The target is a fibronectin type-III domain of human neuronal cell adhesion molecule.

Target sequence: QAVNPRISNLTAAAAETYANISWEYEGPEHVNFYVEYGVAGSKEEWRKEIVNGSRSFFGLKGLMPGTAYKVRVGAVGDSGFVSSEDVFETGPA

Starting binder sequence: DESRSERYNEIIRKIDKGLNKIASGNTDDEEIIRKLVKDVFRFNDLPDDDDDDDDDDDDRRLERRLNRLIRRFLRLIRRLRRRYRLRRRQ

Predicted structure:
Amino acid sequence: QAVNPRISNLTAAAAETYANISWEYEGPEHVNFYVEYGVAGSKEEWRKEIVNGSRSFFGLKGLMPGTAYKVRVGAVGDSGFVSSEDVFETGPA
Amino acid sequence: DESRSERYNEIIRKIDKGLNKIASGNTDDEEIIRKLVKDVFRFNDLPDDDDDDDDDDDDRRLERRLNRLIRRFLRLIRRLRRRYRLRRRQ
């Protein structure tokens, strides 16, 4: 058992207007995950979603085609916040 | 009308079918990959269940199995698209 929680292997597979992501989590049970994402390089604030800790996957919808996105998945543990990030591109229209 | 367990099992079957098509060797087709990504997205429309009284062992077992299947699926999709991208050269 890890002393500190860890999120790893964040993976994204995108279609044109949505993307599925998955990750691995080591740490205490019963945390929630925070999924944040936004257009890469944009000044707009990222969208934020909460995912039940029993799941290690999520679907990002409402995305623009042909667009680069950044995504971050995080969790709050007793010893602080842990997260993992990835970038992906949606397919063309 | 469908129970949560029935919806989980339907999604698992769709993913298994997709993985079997890929394993059978006729699956460098981007259309099949796109369809598989689409099927997993529809699973995200399942409602989160915050009701502690409804958490039984069968639902937890199915959800853990689904976590693993989705992880394998996305890793495979990423690998196939990386191979496809390398063949095309940017």

Every structure and binding outcome here comes from prediction, not measurement.

## Mutant 1

Q: The binder's Arg81 hydrogen-bonds to the backbone of target Ala14. What does Arg81 to Ile do?

A: The modelled interface deteriorates, and no reliable pose emerges. Isoleucine cannot make that bond, and its branching may suit the helix poorly, but the cause is uncertain.

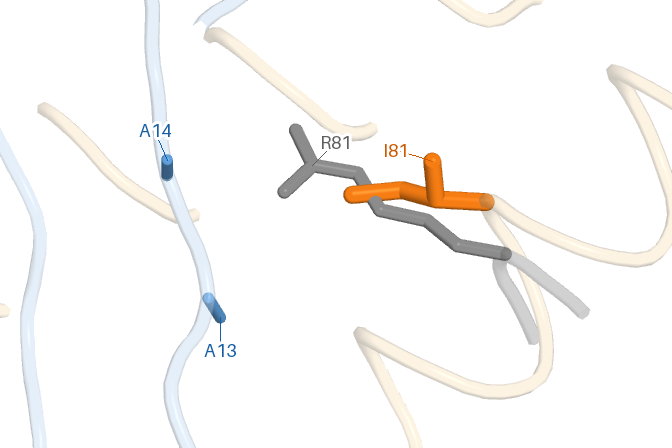
Arg81 to Ile near target Ala13 and Ala14, with the old side chain gray, the new one orange and target residues blue. In every panel, a dashed line is a polar contact in that particular model; a bond that most other predictions lack is treated as absent in the text.

## Mutant 2

Q: Lys38 packs against target Tyr18 and bonds to it through its own backbone. How does Lys38 to Leu fare?

A: It is predicted to be damaging. The binder cannot be placed with confidence, and since leucine keeps the same backbone, the contacts offer no clear explanation.

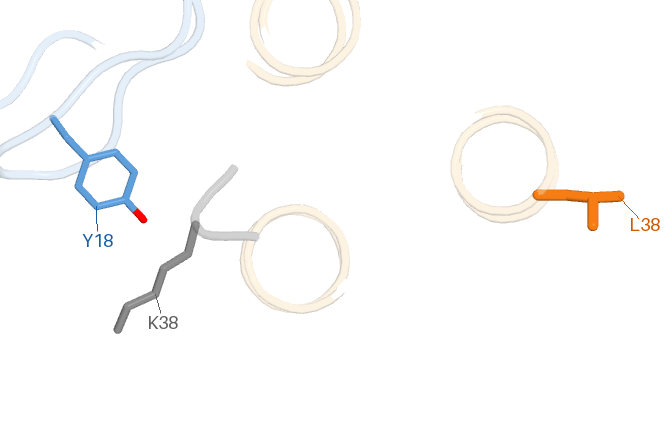
Lys38 to Leu, overlaid on the parent's pose, beside target Tyr18.

## Mutant 3

Q: Ile11, in the binder's first helix, has no lasting target contact. Does Ile11 to Leu matter?

A: The modelled interface improves greatly, and this mutant becomes the parent. Leu11 also stays clear of the target, while Val37 and Lys38 stop packing on target Tyr18. The contacts do not explain the gain; leucine may favor the binder's helical fold.

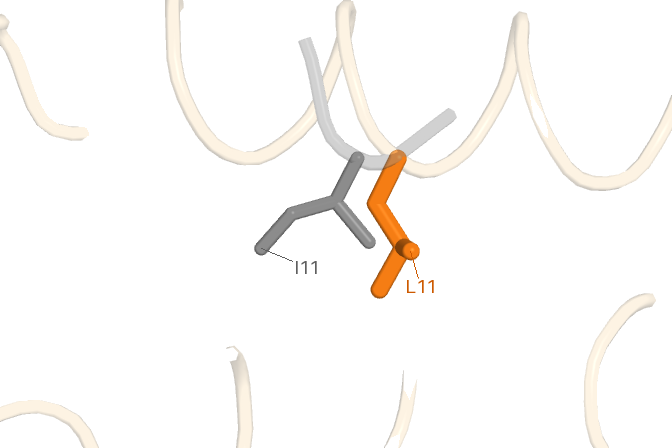
Ile11 to Leu, with no target residue nearby.

## Mutant 4

Q: In helix 2, Arg34 forms a salt bridge with target Glu16, and Val40 packs on target Asn20. What follows from Arg34 to Trp with Val40 to Gly?

A: The pair is predicted to be severely damaging, leaving no dependable pose. Tryptophan removes the charge, while glycine removes packing and tends to loosen helices. Either could be responsible.

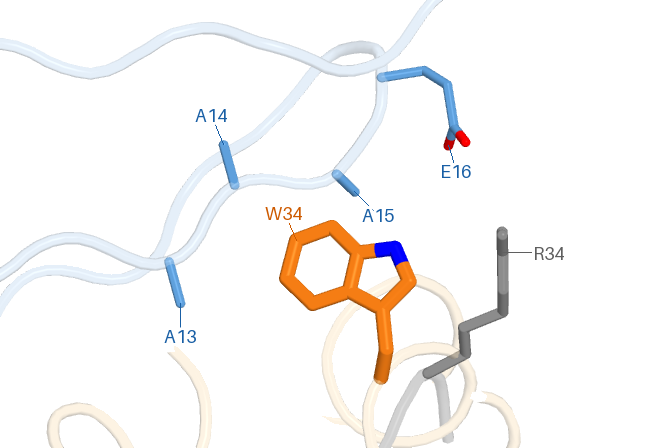
Arg34 to Trp, overlaid on the parent's pose, near target Ala13 to Glu16.

## Mutant 5

Q: Ile77, in helix 3, rests on target Ala13. What about Ile77 to Val?

A: This is predicted to be advantageous and is carried forward. Valine keeps the contact with one carbon fewer, perhaps letting the helix sit closer to the target strand.

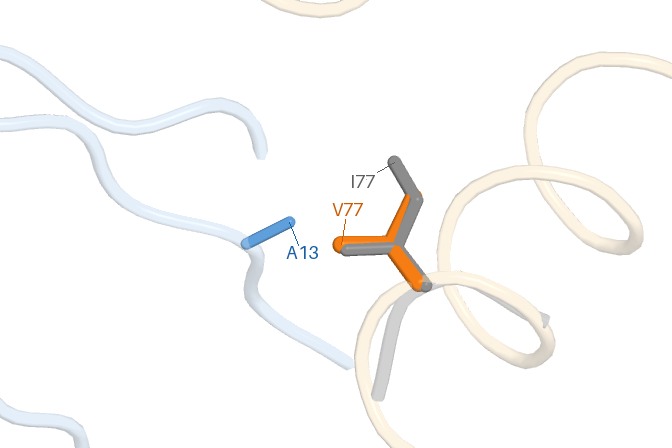
Ile77 to Val beside target Ala13.

## Mutant 6

Q: Val37's backbone bonds to target Asn20, Pro47 has no stable contact, and Glu63 hydrogen-bonds to target Ser54 and pairs with target Arg55. How do Val37 to Leu, Pro47 to Leu and Glu63 to Met fare together?

A: The modelled interface improves, and all three enter the parent. Leu37 keeps the bond and reaches target Ala13. Leu47 and Met63 both pack on target Arg55 and Phe57, and the binder's Asn44 gains hydrogen bonds. Greater nonpolar coverage may help, though no single mutation can be credited.

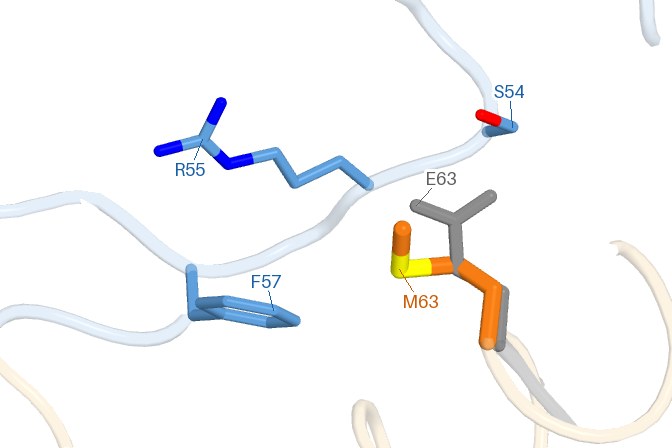
Glu63 to Met near target Ser54, Arg55 and Phe57.

## Mutant 7

Q: Leu37 touches target Ala13 and Asn20, Asp48 pairs with target Arg55, and Ile70 packs on target Phe57. What comes of Leu37 to Asn, Asp48 to Val and Ile70 to Phe?

A: The modelled interface deteriorates sharply. Asn37 adds hydrogen bonds and Phe70 still meets target Phe57, but Val48 loses the salt bridge. Arg34, Lys38 and Phe43 also lose contacts, suggesting that helix 2 sits less well.

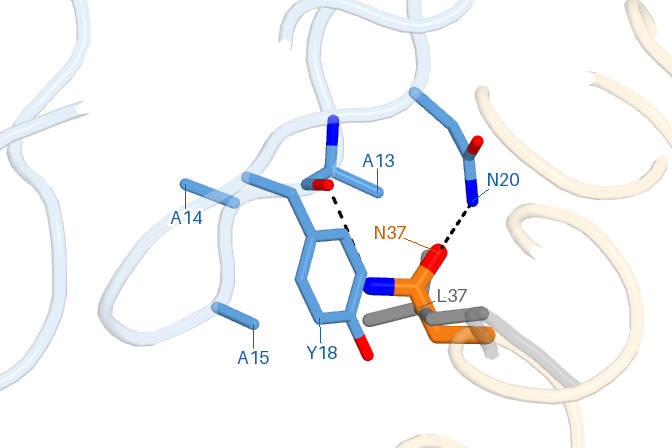
Leu37 to Asn near target Ala13, Tyr18 and Asn20.

## Mutant 8

Q: Lys35 makes no persistent target contact. What is the effect of Lys35 to Arg?

A: It is predicted to be tolerated, and the parent stays. Arginine keeps the charge and likewise finds no partner.

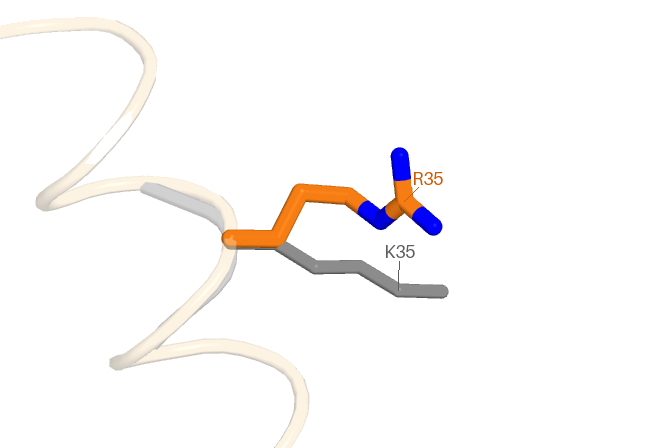
Lys35 to Arg, with no target residue nearby.

## Mutant 9

Q: Leu74 lies against target Asn20, Ile21 and Ser22. How does Leu74 to Tyr turn out?

A: It is predicted to be highly damaging. Tyrosine adds contacts with target Thr11 and Ala13 and a hydrogen bond to target Asn20, but Val40 and Asn44 lose their hold on that asparagine. The ring probably crowds a spot that leucine fits.

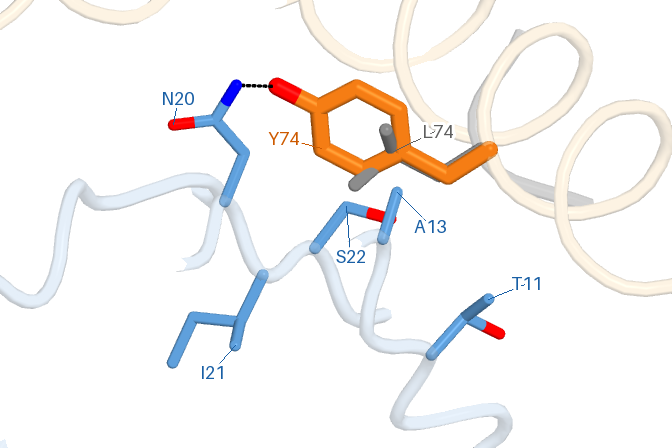
Leu74 to Tyr among target Thr11, Ala13, Asn20, Ile21 and Ser22.

## Mutant 10

Q: Leu47 packs on target Arg55 and Phe57. What happens with Leu47 to Gln?

A: The modelled interface is about unchanged, so the parent stands. Glutamine only grazes target Arg55, and Asn44 loses two hydrogen bonds. Leucine's packing here appears dispensable.

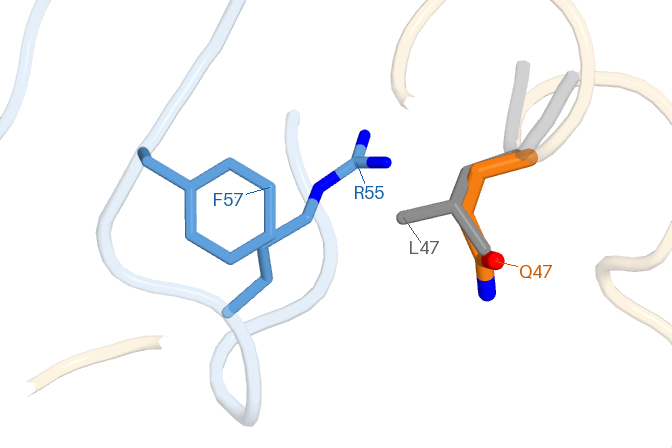
Leu47 to Gln near target Arg55 and Phe57.

## Mutant 11

Q: Val77 contacts target Ala13. What does Val77 to Met bring?

A: The modelled interface deteriorates. Methionine still meets the alanine and Leu37 gains packing, but Lys38 and Asn44 each lose a backbone hydrogen bond. With valine ahead of both isoleucine and methionine, this position seems to prefer a compact side chain.

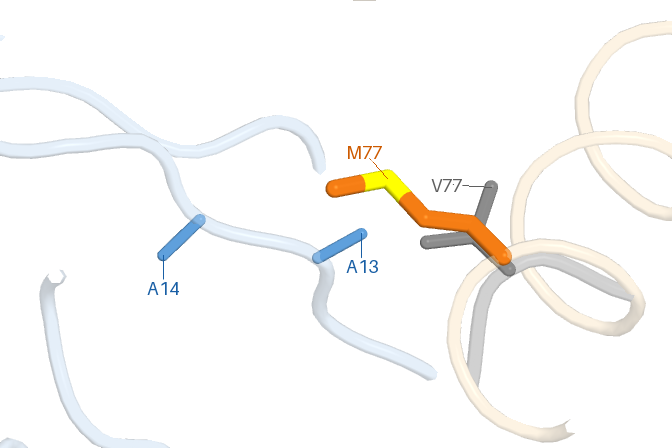
Val77 to Met near target Ala13 and Ala14.

## Mutant 12

Q: Leu47 packs on target Arg55 and Phe57, Leu66 brushes that phenylalanine, and Arg71 pairs with target Glu24. How do Leu47 to Glu, Leu66 to Tyr and Arg71 to Lys fare?

A: Together they are predicted to be damaging. Lys71 keeps the salt bridge and Tyr66 packs on target Phe57, but Glu47 makes little contact and Asn44 loses its bonds to target Asn20 and Arg55. A charge beside the aromatic ring may be costly, though the three effects cannot be separated.

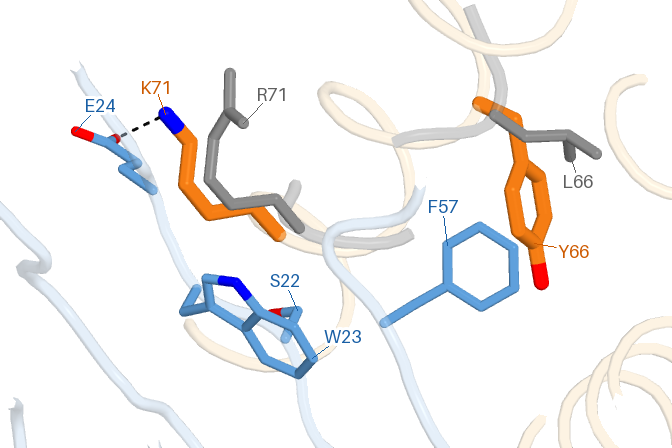
Arg71 to Lys and Leu66 to Tyr near target Ser22, Trp23, Glu24 and Phe57.

## Mutant 13

Q: Asn44 bonds to target Asn20 and Arg55 and packs along target Phe57 to Gly59. Arg78 touches target Thr11 and pairs with target Asp86. What about Asn44 to Gln with Arg78 to Tyr?

A: The pair is predicted to be tolerated but is not kept. Tyr78 has no firm contact, while Gln44 bonds to target Arg55 and the backbone of target Gly59. The longer amide may fill much the same role.

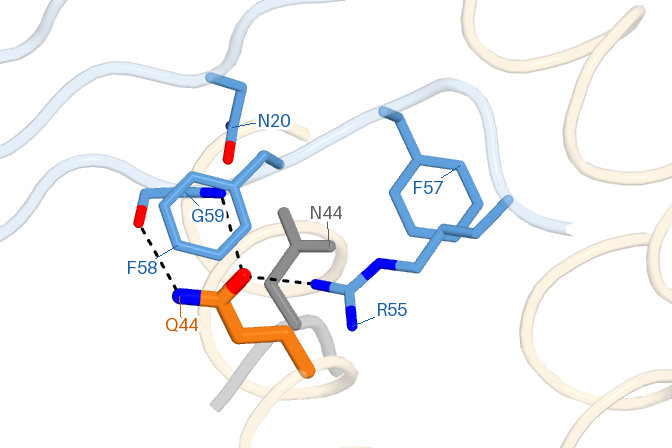
Asn44 to Gln near target Asn20, Arg55, Phe57, Phe58 and Gly59.

## Mutant 14

Q: Asp45 forms a salt bridge with target Lys61, while Asp55, in the binder's loop, has no regular contact. What follows from Asp45 to Gln with Asp55 to Met?

A: The modelled interface improves, giving a new parent. Gln45 loses the target, Met55 only skims target Ser54, and Leu66 gains packing on target Phe57 as Arg71 loses its salt bridge. These contacts explain little; trimming charge from a very acidic stretch may help.

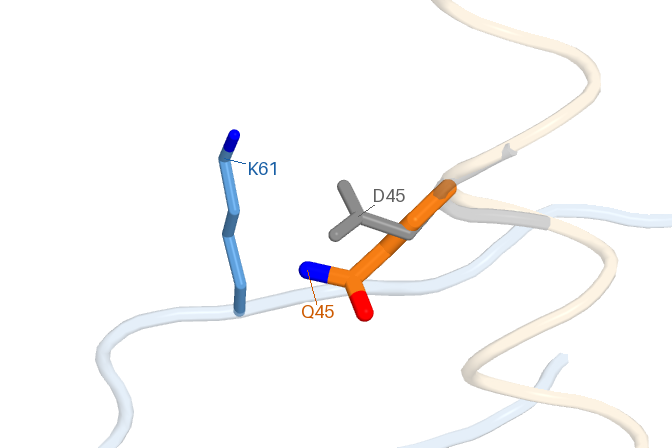
Asp45 to Gln near target Lys61.

## Mutant 15

Q: The binder's Asp52 packs on target Asn52, and Arg81 bonds to the backbone of target Ala14. How do Asp52 to Leu and Arg81 to Met fare?

A: They are predicted to be tolerated, and the parent is retained. Leu52 keeps its contact, while Met81 has none. Arg78 now bonds to the backbone of target Ala12, perhaps compensating, so Arg81's bond is not always required.

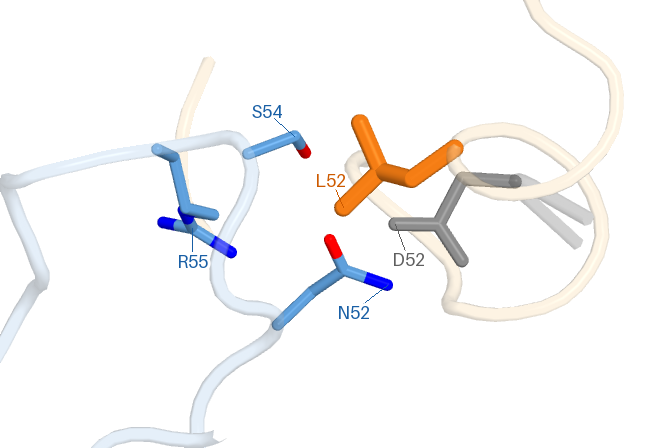
Asp52 to Leu near target Asn52, Ser54 and Arg55.

## Mutant 16

Q: Asp48 pairs with target Arg55. What does Asp48 to Phe do?

A: The modelled interface holds about level, and the mutation is not adopted. Phe48 makes no lasting contact, but the binder's Asp52 picks up a salt bridge with the same arginine, possibly standing in for Asp48.

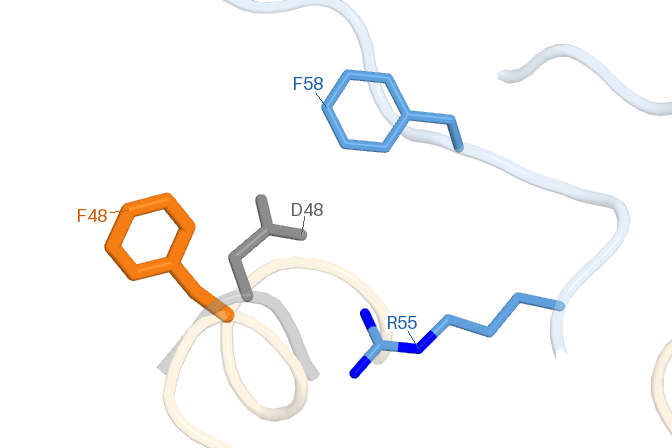
Asp48 to Phe near target Arg55 and Phe58.

## Mutant 17

Q: Arg64 lightly touches target Glu29. Does Arg64 to Leu change anything?

A: It is predicted to be tolerated, with the parent left in place. Leucine loses a marginal contact that probably contributes little.

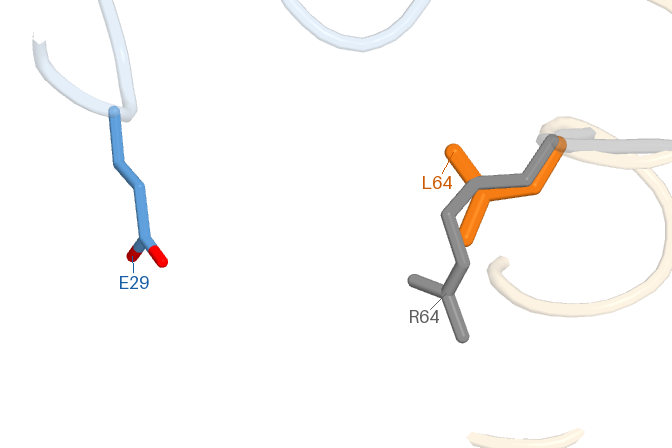
Arg64 to Leu near target Glu29.

## Mutant 18

Q: Met63 packs on target Ser54, Arg55 and Phe57, Leu66 on target Phe57, and Leu74 on target Asn20 to Ser22. What comes of Met63 to Lys, Leu66 to His and Leu74 to Asp?

A: The modelled interface deteriorates badly, and the binder adopts another pose. Lys63 and His66 lose the target, and Asp74 merely grazes target Ser56 and Phe57. Making three nonpolar contacts polar or charged likely spoils the binding face of helix 3.

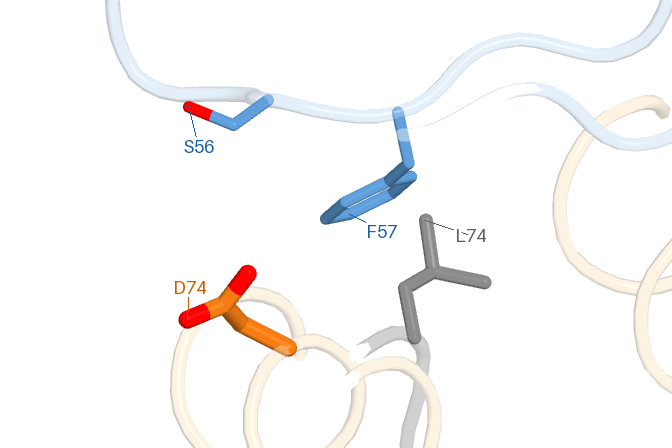
Leu74 to Asp, with the parent overlaid on the new pose, near target Ser56 and Phe57.

## Mutant 19

Q: The binder's Met55 skims target Ser54, and Arg71 packs on target Glu24. How do Met55 to Trp and Arg71 to Asn turn out?

A: The pair is predicted to be tolerated and does not replace the parent. Trp55 packs on target Ser54, while Asn71 bonds to target Ser22 and the backbone of target Asn9, apparently an even trade.

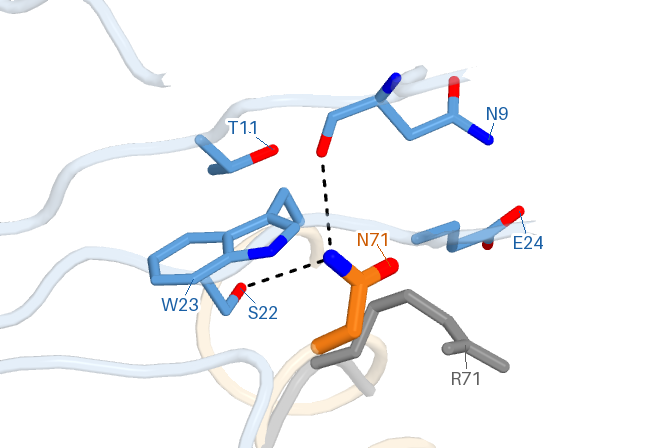
Arg71 to Asn near target Asn9, Thr11, Ser22, Trp23 and Glu24.

## What the target wants

Mutant 14 is the best design, with a modelled interface much improved over the start. It carries Ile11 to Leu, Val37 to Leu, Asp45 to Gln, Pro47 to Leu, Asp55 to Met, Glu63 to Met and Ile77 to Val.

Final sequence: DESRSERYNELIRKIDKGLNKIASGNTDDEEIIRKLLKDVFRFNQLLDDDDDDDMDDDDRRLMRRLNRLIRRFLRLVRRLRRRYRLRRRQ

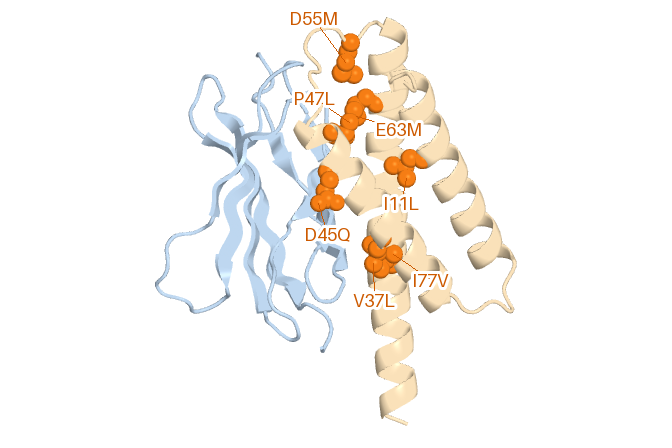
The final complex, with the target pale blue, the binder pale orange and side chains that differ from the start as orange spheres.

The predictions favor two helices laid across the target's strands, with nonpolar side chains around target Phe57, here Phe43, Leu47, Met63, Leu66 and Ile70. They also favor leucine at binder position 74 against target Asn20 to Ser22, a compact valine at 77 against target Ala13, and leucine at 11, away from the interface.

In the model, the binder's Leu37, Val40, Phe41 and Asn44 surround target Asn20, while the amides of Asn44 and Asn67 bond along target Ser54 to Phe58. Binder Arg34 and Arg75 meet target Glu16 and Glu24. Other charges look negotiable, since binder positions 48, 64, 71 and 78 accept neutral replacements.

The predictions argue against extra bulk at binder positions 74 and 77, leucine in place of Lys38, changing Arg34 and Val40 together, and making the nonpolar face of helix 3 polar. Added contacts are no guarantee of predicted gain when neighboring residues lose theirs.